Side-chain edits in a minibinder against an archaeal nascent polypeptide-associated complex protein

Target sequence: MIPGLSPRDLKKMLKRMGINVVEIDNVEKVIIVTRDKEITIIEPQVMLFDAGKQKIYQIVAEEVEEEKRALGEEKEEIEISEEDVLFVAEQAGVSPDEAREALIKAKGDLAEAILLLKEEKKN

Starting binder sequence: SPSAFERWIEEEMKKYPPSEKLREQMEGVLENLRDARRRYAETGDKEDLIYIMVLRFALFFLIQIVKEAAASGGGSAEAAEEEALA

Co-folded model of the target and the binder:
Amino acid sequence: MIPGLSPRDLKKMLKRMGINVVEIDNVEKVIIVTRDKEITIIEPQVMLFDAGKQKIYQIVAEEVEEEKRALGEEKEEIEISEEDVLFVAEQAGVSPDEAREALIKAKGDLAEAILLLKEEKKN
Amino acid sequence: SPSAFERWIEEEMKKYPPSEKLREQMEGVLENLRDARRRYAETGDKEDLIYIMVLRFALFFLIQIVKEAAASGGGSAEAAEEEALA
């Protein structure tokens, strides 16, 4: 280890330069939303390096989930009602569980869910 | 084996060479980073993870200083590097 470069010494040096190092505890998740996908980082380690004019967050990811977003998708949650599940199940001739899975894949779009299920029946 | 971050730092040091004194410091920090990554991979010790995160930021900060010094010219580059090392 190089003299004067311990973790404590490094944090002290950064603070003298006006940079506060802050551990952000108990982070359950970090979500990065882009135009065409959503990246969810589960229980990451997060540190903030706060230089006043800039805040730099360093994220160490152990578990990452990535999900594609449909263009024009609404703000986040697509809540899937039981009414929608039953409608899709009736229209595609499948069980409610299969309809629910298709609705989740189609992100609440009833027509897309029905199409997905009808394609599965061809096989 | 070096991480994508370590490779990026090394490439930036080739593009924007630091002074010899600063380069020795940055190479020392890189070696400490590799050792800490090795320990963390073996033990999962949170203290090593925190050390890794601080070392990565220190390298990022130092490379920004080198790049700014290069944009400003040689004389200013040494002064900026000396201030960072103080």

The target was the nascent polypeptide-associated complex protein from Desulfurococcaceae, or possibly one domain of it. Its site was largely nonpolar. An N-terminal loop led into a helical stretch bearing Pro7, Leu10, Met13, Leu14 and Met17, while strands contributed Val21, Gln45, Met47, Phe49, Ile56, Gln58 and Val60. The 86-residue binder met this surface mainly through its third helix.

All structures and binding outcomes here were predicted by a model, and none was measured. Each trial made one edit to the incumbent, the best design up to that point, and was judged against it.

Trial 1 made p.Ala58Leu in the binder's third helix, where the alanine had no stable contact with the target. Predicted affinity was higher, and the variant became the incumbent. The leucine brushed target Ile2, Leu10, Met13 and Leu14. Although these contacts were light, the longer side chain probably began to fill a nonpolar space beyond the reach of a methyl group.

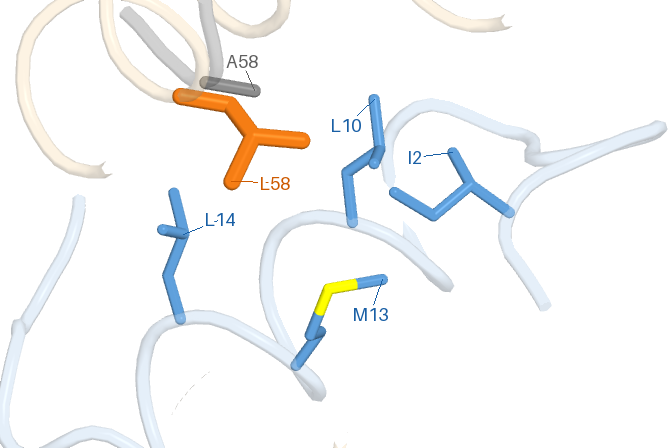
The p.Ala58Leu edit, with the old side chain in gray, the new one in orange, and target Ile2, Leu10, Met13 and Leu14 in blue. The close-ups each come from a single predicted structure, whose polar contacts are dashed; the text goes by what most predictions agree on, which may be fewer bonds.

Trial 2 tested p.Leu49Phe, earlier in the same helix, where the leucine rested against target Gln45 and Val60. The edit was predicted to be deleterious and was dropped. The variant could not be placed reliably on the target, so there were no new contacts to interpret. A rigid aromatic ring may have fitted poorly against the strands.

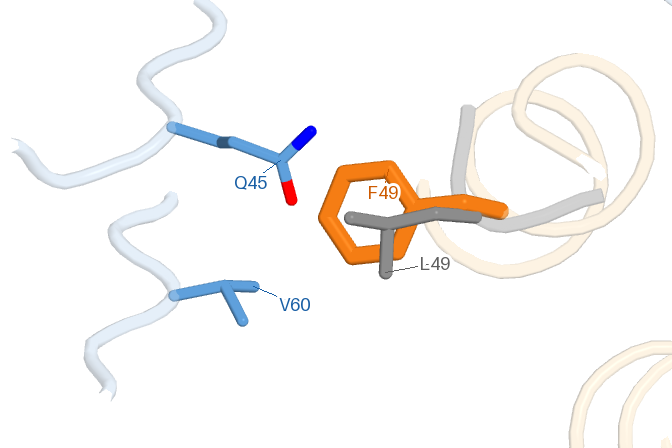
The p.Leu49Phe edit with target Gln45 and Val60.

Trial 3 moved to the binder's second helix with p.Gln25Val, replacing a glutamine that lay against target Met1. Predicted affinity was about the same, and the incumbent stayed. The valine met target Ile2 instead, apparently an even exchange at the tip of the target chain.

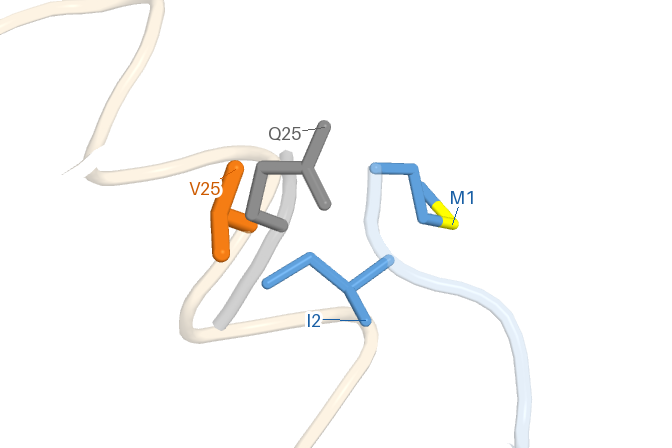
The p.Gln25Val edit with target Met1 and Ile2.

In trial 4, p.Leu62Phe replaced a third-helix leucine that only grazed target Met17. This was predicted to be neutral and was not kept. The phenylalanine found no lasting partner on the target, suggesting that the position lay at the margin of the interface.

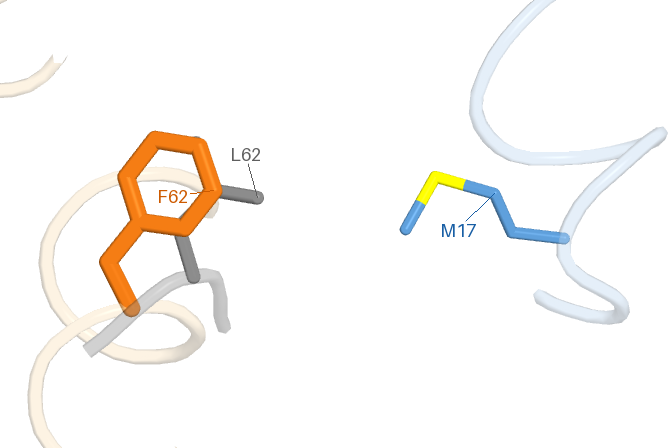
The p.Leu62Phe edit with target Met17.

Trial 5 made p.Val29Leu in the second helix, where the valine contacted target Ile2. The edit left predicted affinity essentially unchanged, so valine remained. The leucine skimmed target Ile2, Leu5 and Leu10, and its wider reach seemed to be offset by looser packing.

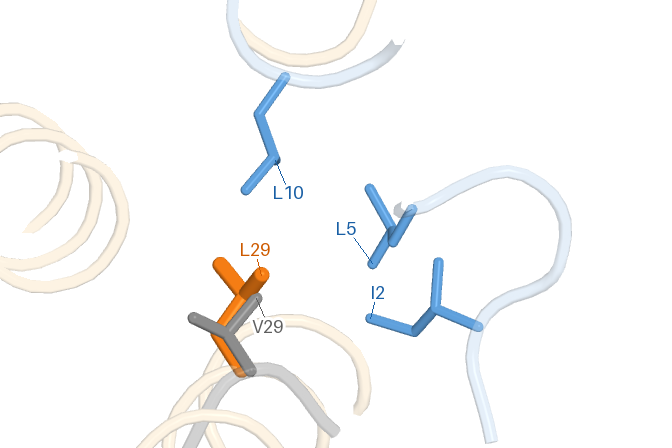
The p.Val29Leu edit with target Ile2, Leu5 and Leu10.

Trial 6 returned to the binder glutamine beside target Met1 with p.Gln25Ile. The prediction was neutral, and the incumbent stood. The isoleucine made only glancing contact with target Ile2. Together with the valine result, this suggested that there was little to gain from nonpolar surface here.

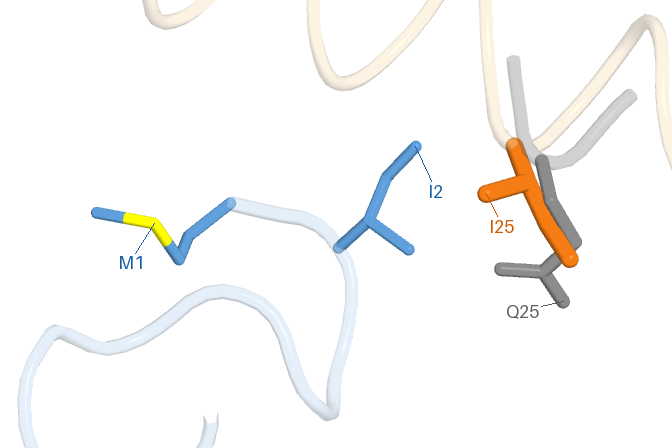
The p.Gln25Ile edit with target Met1 and Ile2.

Trial 7, p.Phe57Ala, removed a third-helix ring that sat among target Leu14, Ile19, Phe49 and Ile56. Predicted affinity hardly moved, and phenylalanine was retained. The alanine reached only target Phe49, but its neighbors adjusted. Binder Leu58 settled against target Leu14, binder Phe61 exchanged target Met17 for target Ala51 and Ile56, and binder Met53 lost target Gln45. This repacking may have compensated for the missing ring, a reminder that a well-surrounded residue need not be indispensable.

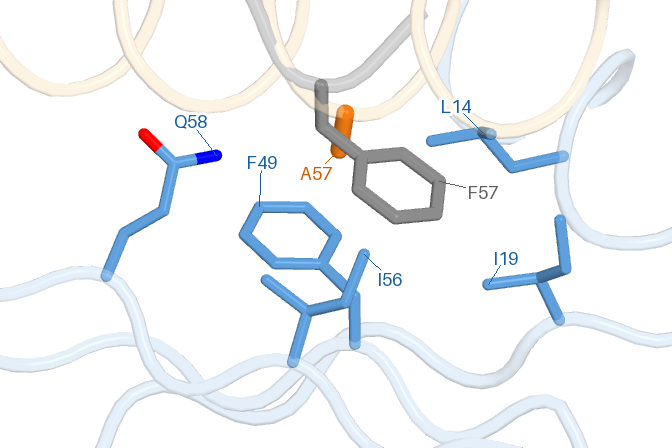
The p.Phe57Ala edit with target Leu14, Ile19, Phe49, Ile56 and Gln58.

Trial 8 replaced the same ring, in the same nonpolar pocket, through p.Phe57Ile. Predicted affinity was far lower, and the edit was discarded. No dependable bound arrangement emerged. Lost volume alone was an unlikely cause, since alanine had been tolerated. Isoleucine branches at its beta carbon, next to the backbone, and that shape may have crowded the helix or obstructed repacking.

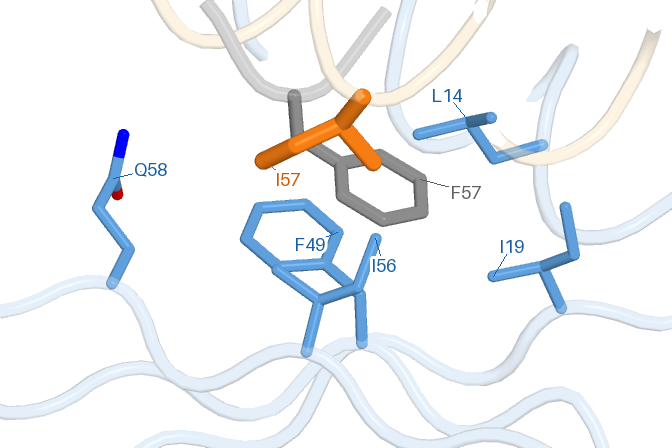
The p.Phe57Ile edit with target Leu14, Ile19, Phe49, Ile56 and Gln58.

In trial 9, p.Val54Leu lengthened a third-helix residue that touched target Leu10 and Met47. The edit was predicted to be beneficial and was carried forward. The leucine kept those partners and added target Pro7, Lys11, Val21 and Phe49. It probably filled the space between the target's helical stretch and strands more completely, and leucine also generally suits a helix better than valine does.

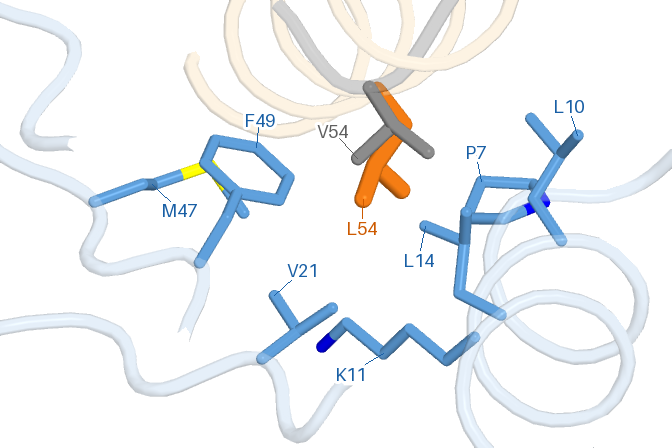
The p.Val54Leu edit with target Pro7, Leu10, Lys11, Leu14, Val21, Met47 and Phe49.

Trial 10 made p.Tyr51Lys in the third helix. The tyrosine had hydrogen-bonded to the backbone of target Leu5 and leaned on target Leu5, Pro7 and Leu10. With lysine, predicted affinity was higher, giving a new incumbent. The lysine kept the hydrogen bond but not the ring's packing. Elsewhere, binder Glu47 and Ile50 gained contact with target Pro7 and binder Leu58 with target Leu14, while the backbone of binder Ala86 lost its hydrogen bond to target Arg16. Removing the bulky ring may have let the helix seat more closely.

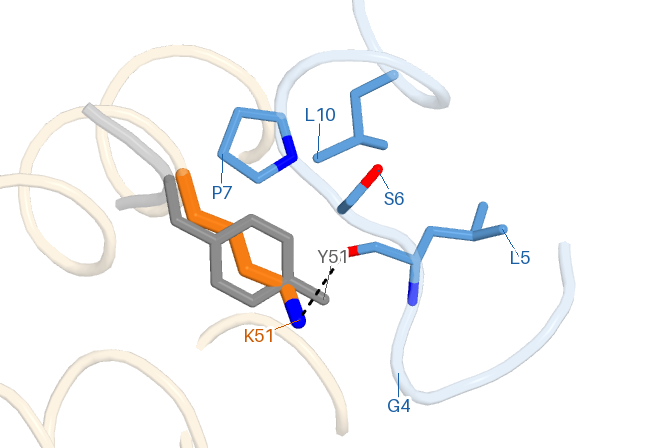
The p.Tyr51Lys edit with target Gly4, Leu5, Ser6, Pro7 and Leu10.

Trial 11 tested p.Phe57Val, at the binder ring that still contacted target Leu14, Ile19, Phe49 and Ile56. The variant had lower predicted affinity and was set aside. The valine held only target Phe49. Binder Leu58, Phe60 and Phe61 picked up target Met13, Ile56 and Ala51, respectively, but binder Phe61 lost target Met17 and binder Lys51 lost its hydrogen bond. Valine shares isoleucine's beta branch, which supported the idea that shape mattered more than size here, although the incumbent had changed between those trials.

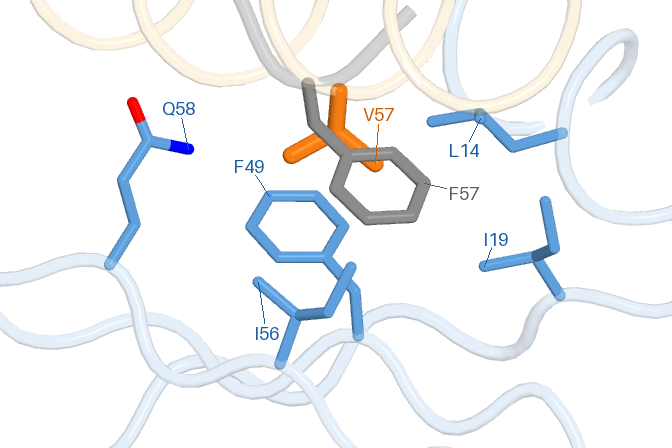
The p.Phe57Val edit with target Leu14, Ile19, Phe49, Ile56 and Gln58.

In trial 12, p.Leu58Lys replaced the binder leucine that by then lay against target Leu14 and Met17. It was predicted to be strongly deleterious, and leucine stayed. The model gave no trustworthy placement of the binder. A likely reason was the cost of taking a charged amino group out of water and putting it among nonpolar side chains.

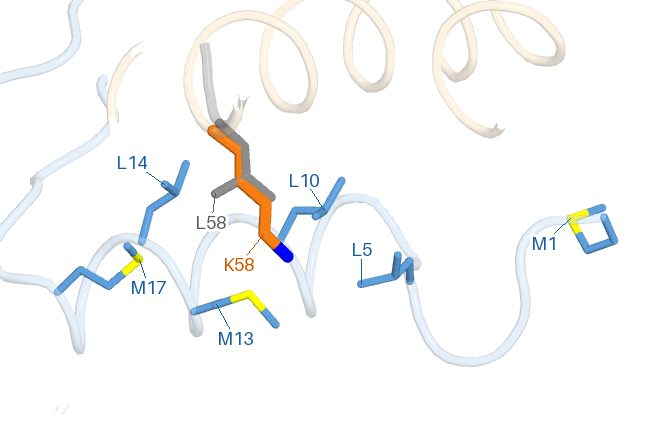
The p.Leu58Lys edit with target Met1, Leu5, Leu10, Met13, Leu14 and Met17.

Trial 13 made p.Met53His in the third helix. The methionine stretched across target Gln45, Val46, Met47, Gln58 and Val60, and its backbone hydrogen-bonded to target Gln58. Predicted affinity was much lower, so the incumbent was kept. The histidine preserved that bond and added a side-chain hydrogen bond to the same glutamine, but lost target Gln45 and Val46. The new bond evidently did not make up for losing a flexible, nonpolar chain that could follow the strand surface.

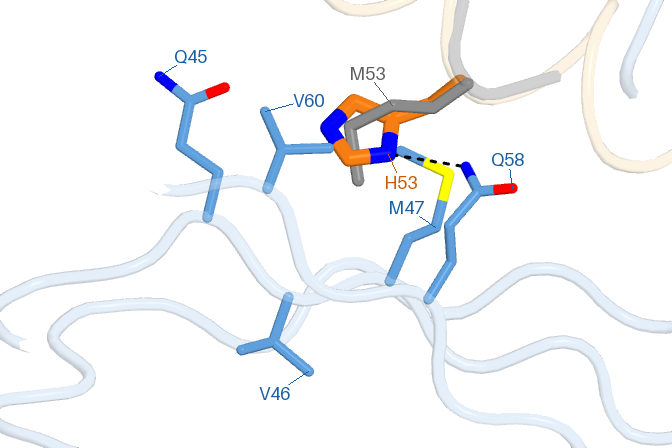
The p.Met53His edit with target Gln45, Val46, Met47, Gln58 and Val60.

Trial 14, p.Leu55Met, changed a third-helix leucine in contact with target Leu10. The swap was predicted to be neutral and was not adopted. Methionine met the same target residue, while binder Lys51 lost its hydrogen bond to the backbone of target Leu5. Either nonpolar side chain seemed adequate.

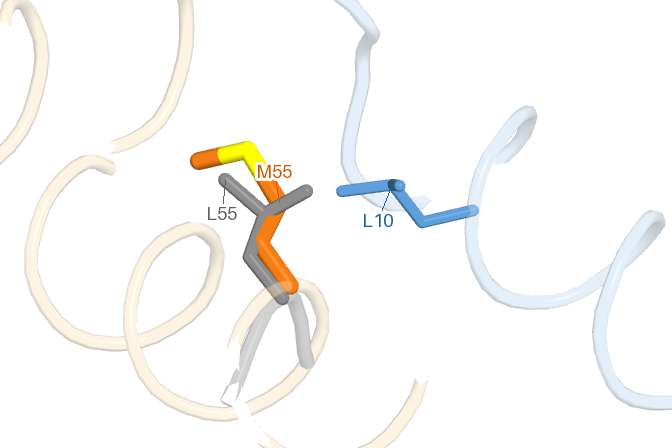
The p.Leu55Met edit with target Leu10.

Trial 15 made p.Glu81Ala in the binder's fourth helix, where the glutamate had no persistent target contact. Predicted affinity was higher, and this variant took over as incumbent. The alanine only grazed target Met17, but binder Ala84 now lay against target Arg16 and Met17, with its backbone hydrogen-bonded to the arginine. Binder Ile50 lost target Met47, binder Leu58 lost target Met17, and binder Lys51 lost its hydrogen bond. Removing a charged side chain may have allowed the fourth helix to approach the target, making the benefit mostly indirect.

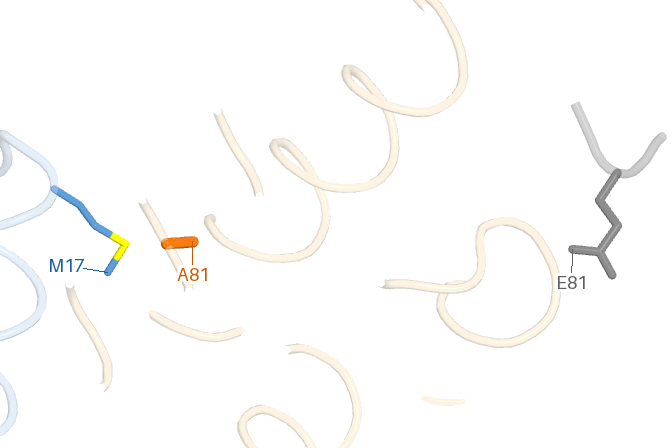
The p.Glu81Ala edit with target Met17, the old binder superimposed on the new pose.

In trial 16, p.Phe60Trp enlarged a third-helix ring that had no regular contact with the target. Predicted affinity was similar, and the incumbent remained. The tryptophan reached target Ile56, binder Asn32 hydrogen-bonded to the backbone of target Gly4, and binder Ile50 regained target Met47. These added contacts did not explain the neutral result.

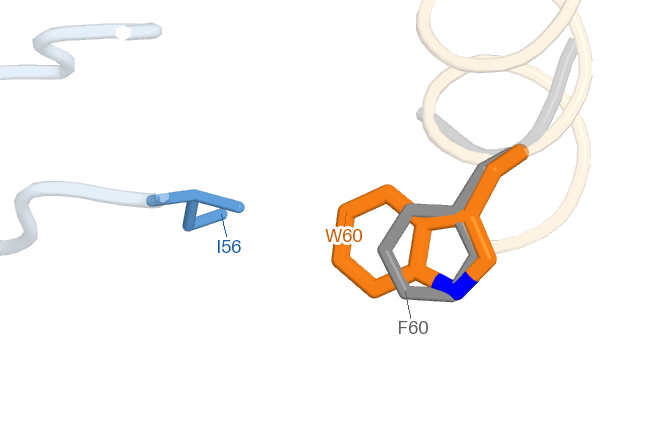
The p.Phe60Trp edit with target Ile56.

The best design overall was the variant from trial 15, carrying p.Tyr51Lys, p.Val54Leu, p.Ala58Leu and p.Glu81Ala. Its predicted affinity was far higher than that of the starting binder, and its interface was modelled with confidence.

Final binder sequence: SPSAFERWIEEEMKKYPPSEKLREQMEGVLENLRDARRRYAETGDKEDLIKIMLLRFLLFFLIQIVKEAAASGGGSAEAAAEEALA

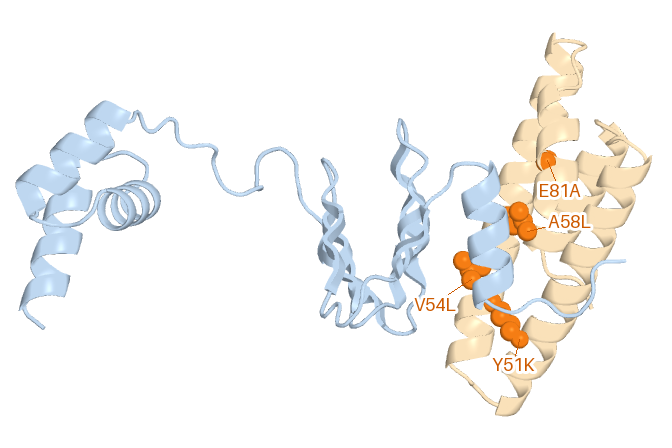
The whole final complex, with the target in pale blue, the binder in pale orange and the side chains that differ from the start as orange spheres.

Against this target, the predictions favored a nonpolar face on the binder's third helix: Leu49 and flexible Met53 over the target's strands, Leu54 between its strands and helical stretch, and Leu58 against target Leu14. Binder Phe57 and Phe61 completed that face, although alanine was tolerated at 57, and either leucine or methionine served at 55. Around this core, the predictions preferred lysine to tyrosine at binder position 51 and alanine to glutamate at 81, with the binder's C-terminal end lying against target Met13, Arg16 and Met17.

The predictions disfavored a charged lysine at binder position 58, histidine at 53, beta-branched residues at 57 and phenylalanine at 49. The larger or more nonpolar side chains tried at binder positions 25, 29, 60 and 62 brought no predicted gain. Well-fitted nonpolar packing at the center appeared to matter more than extra contacts at the rim.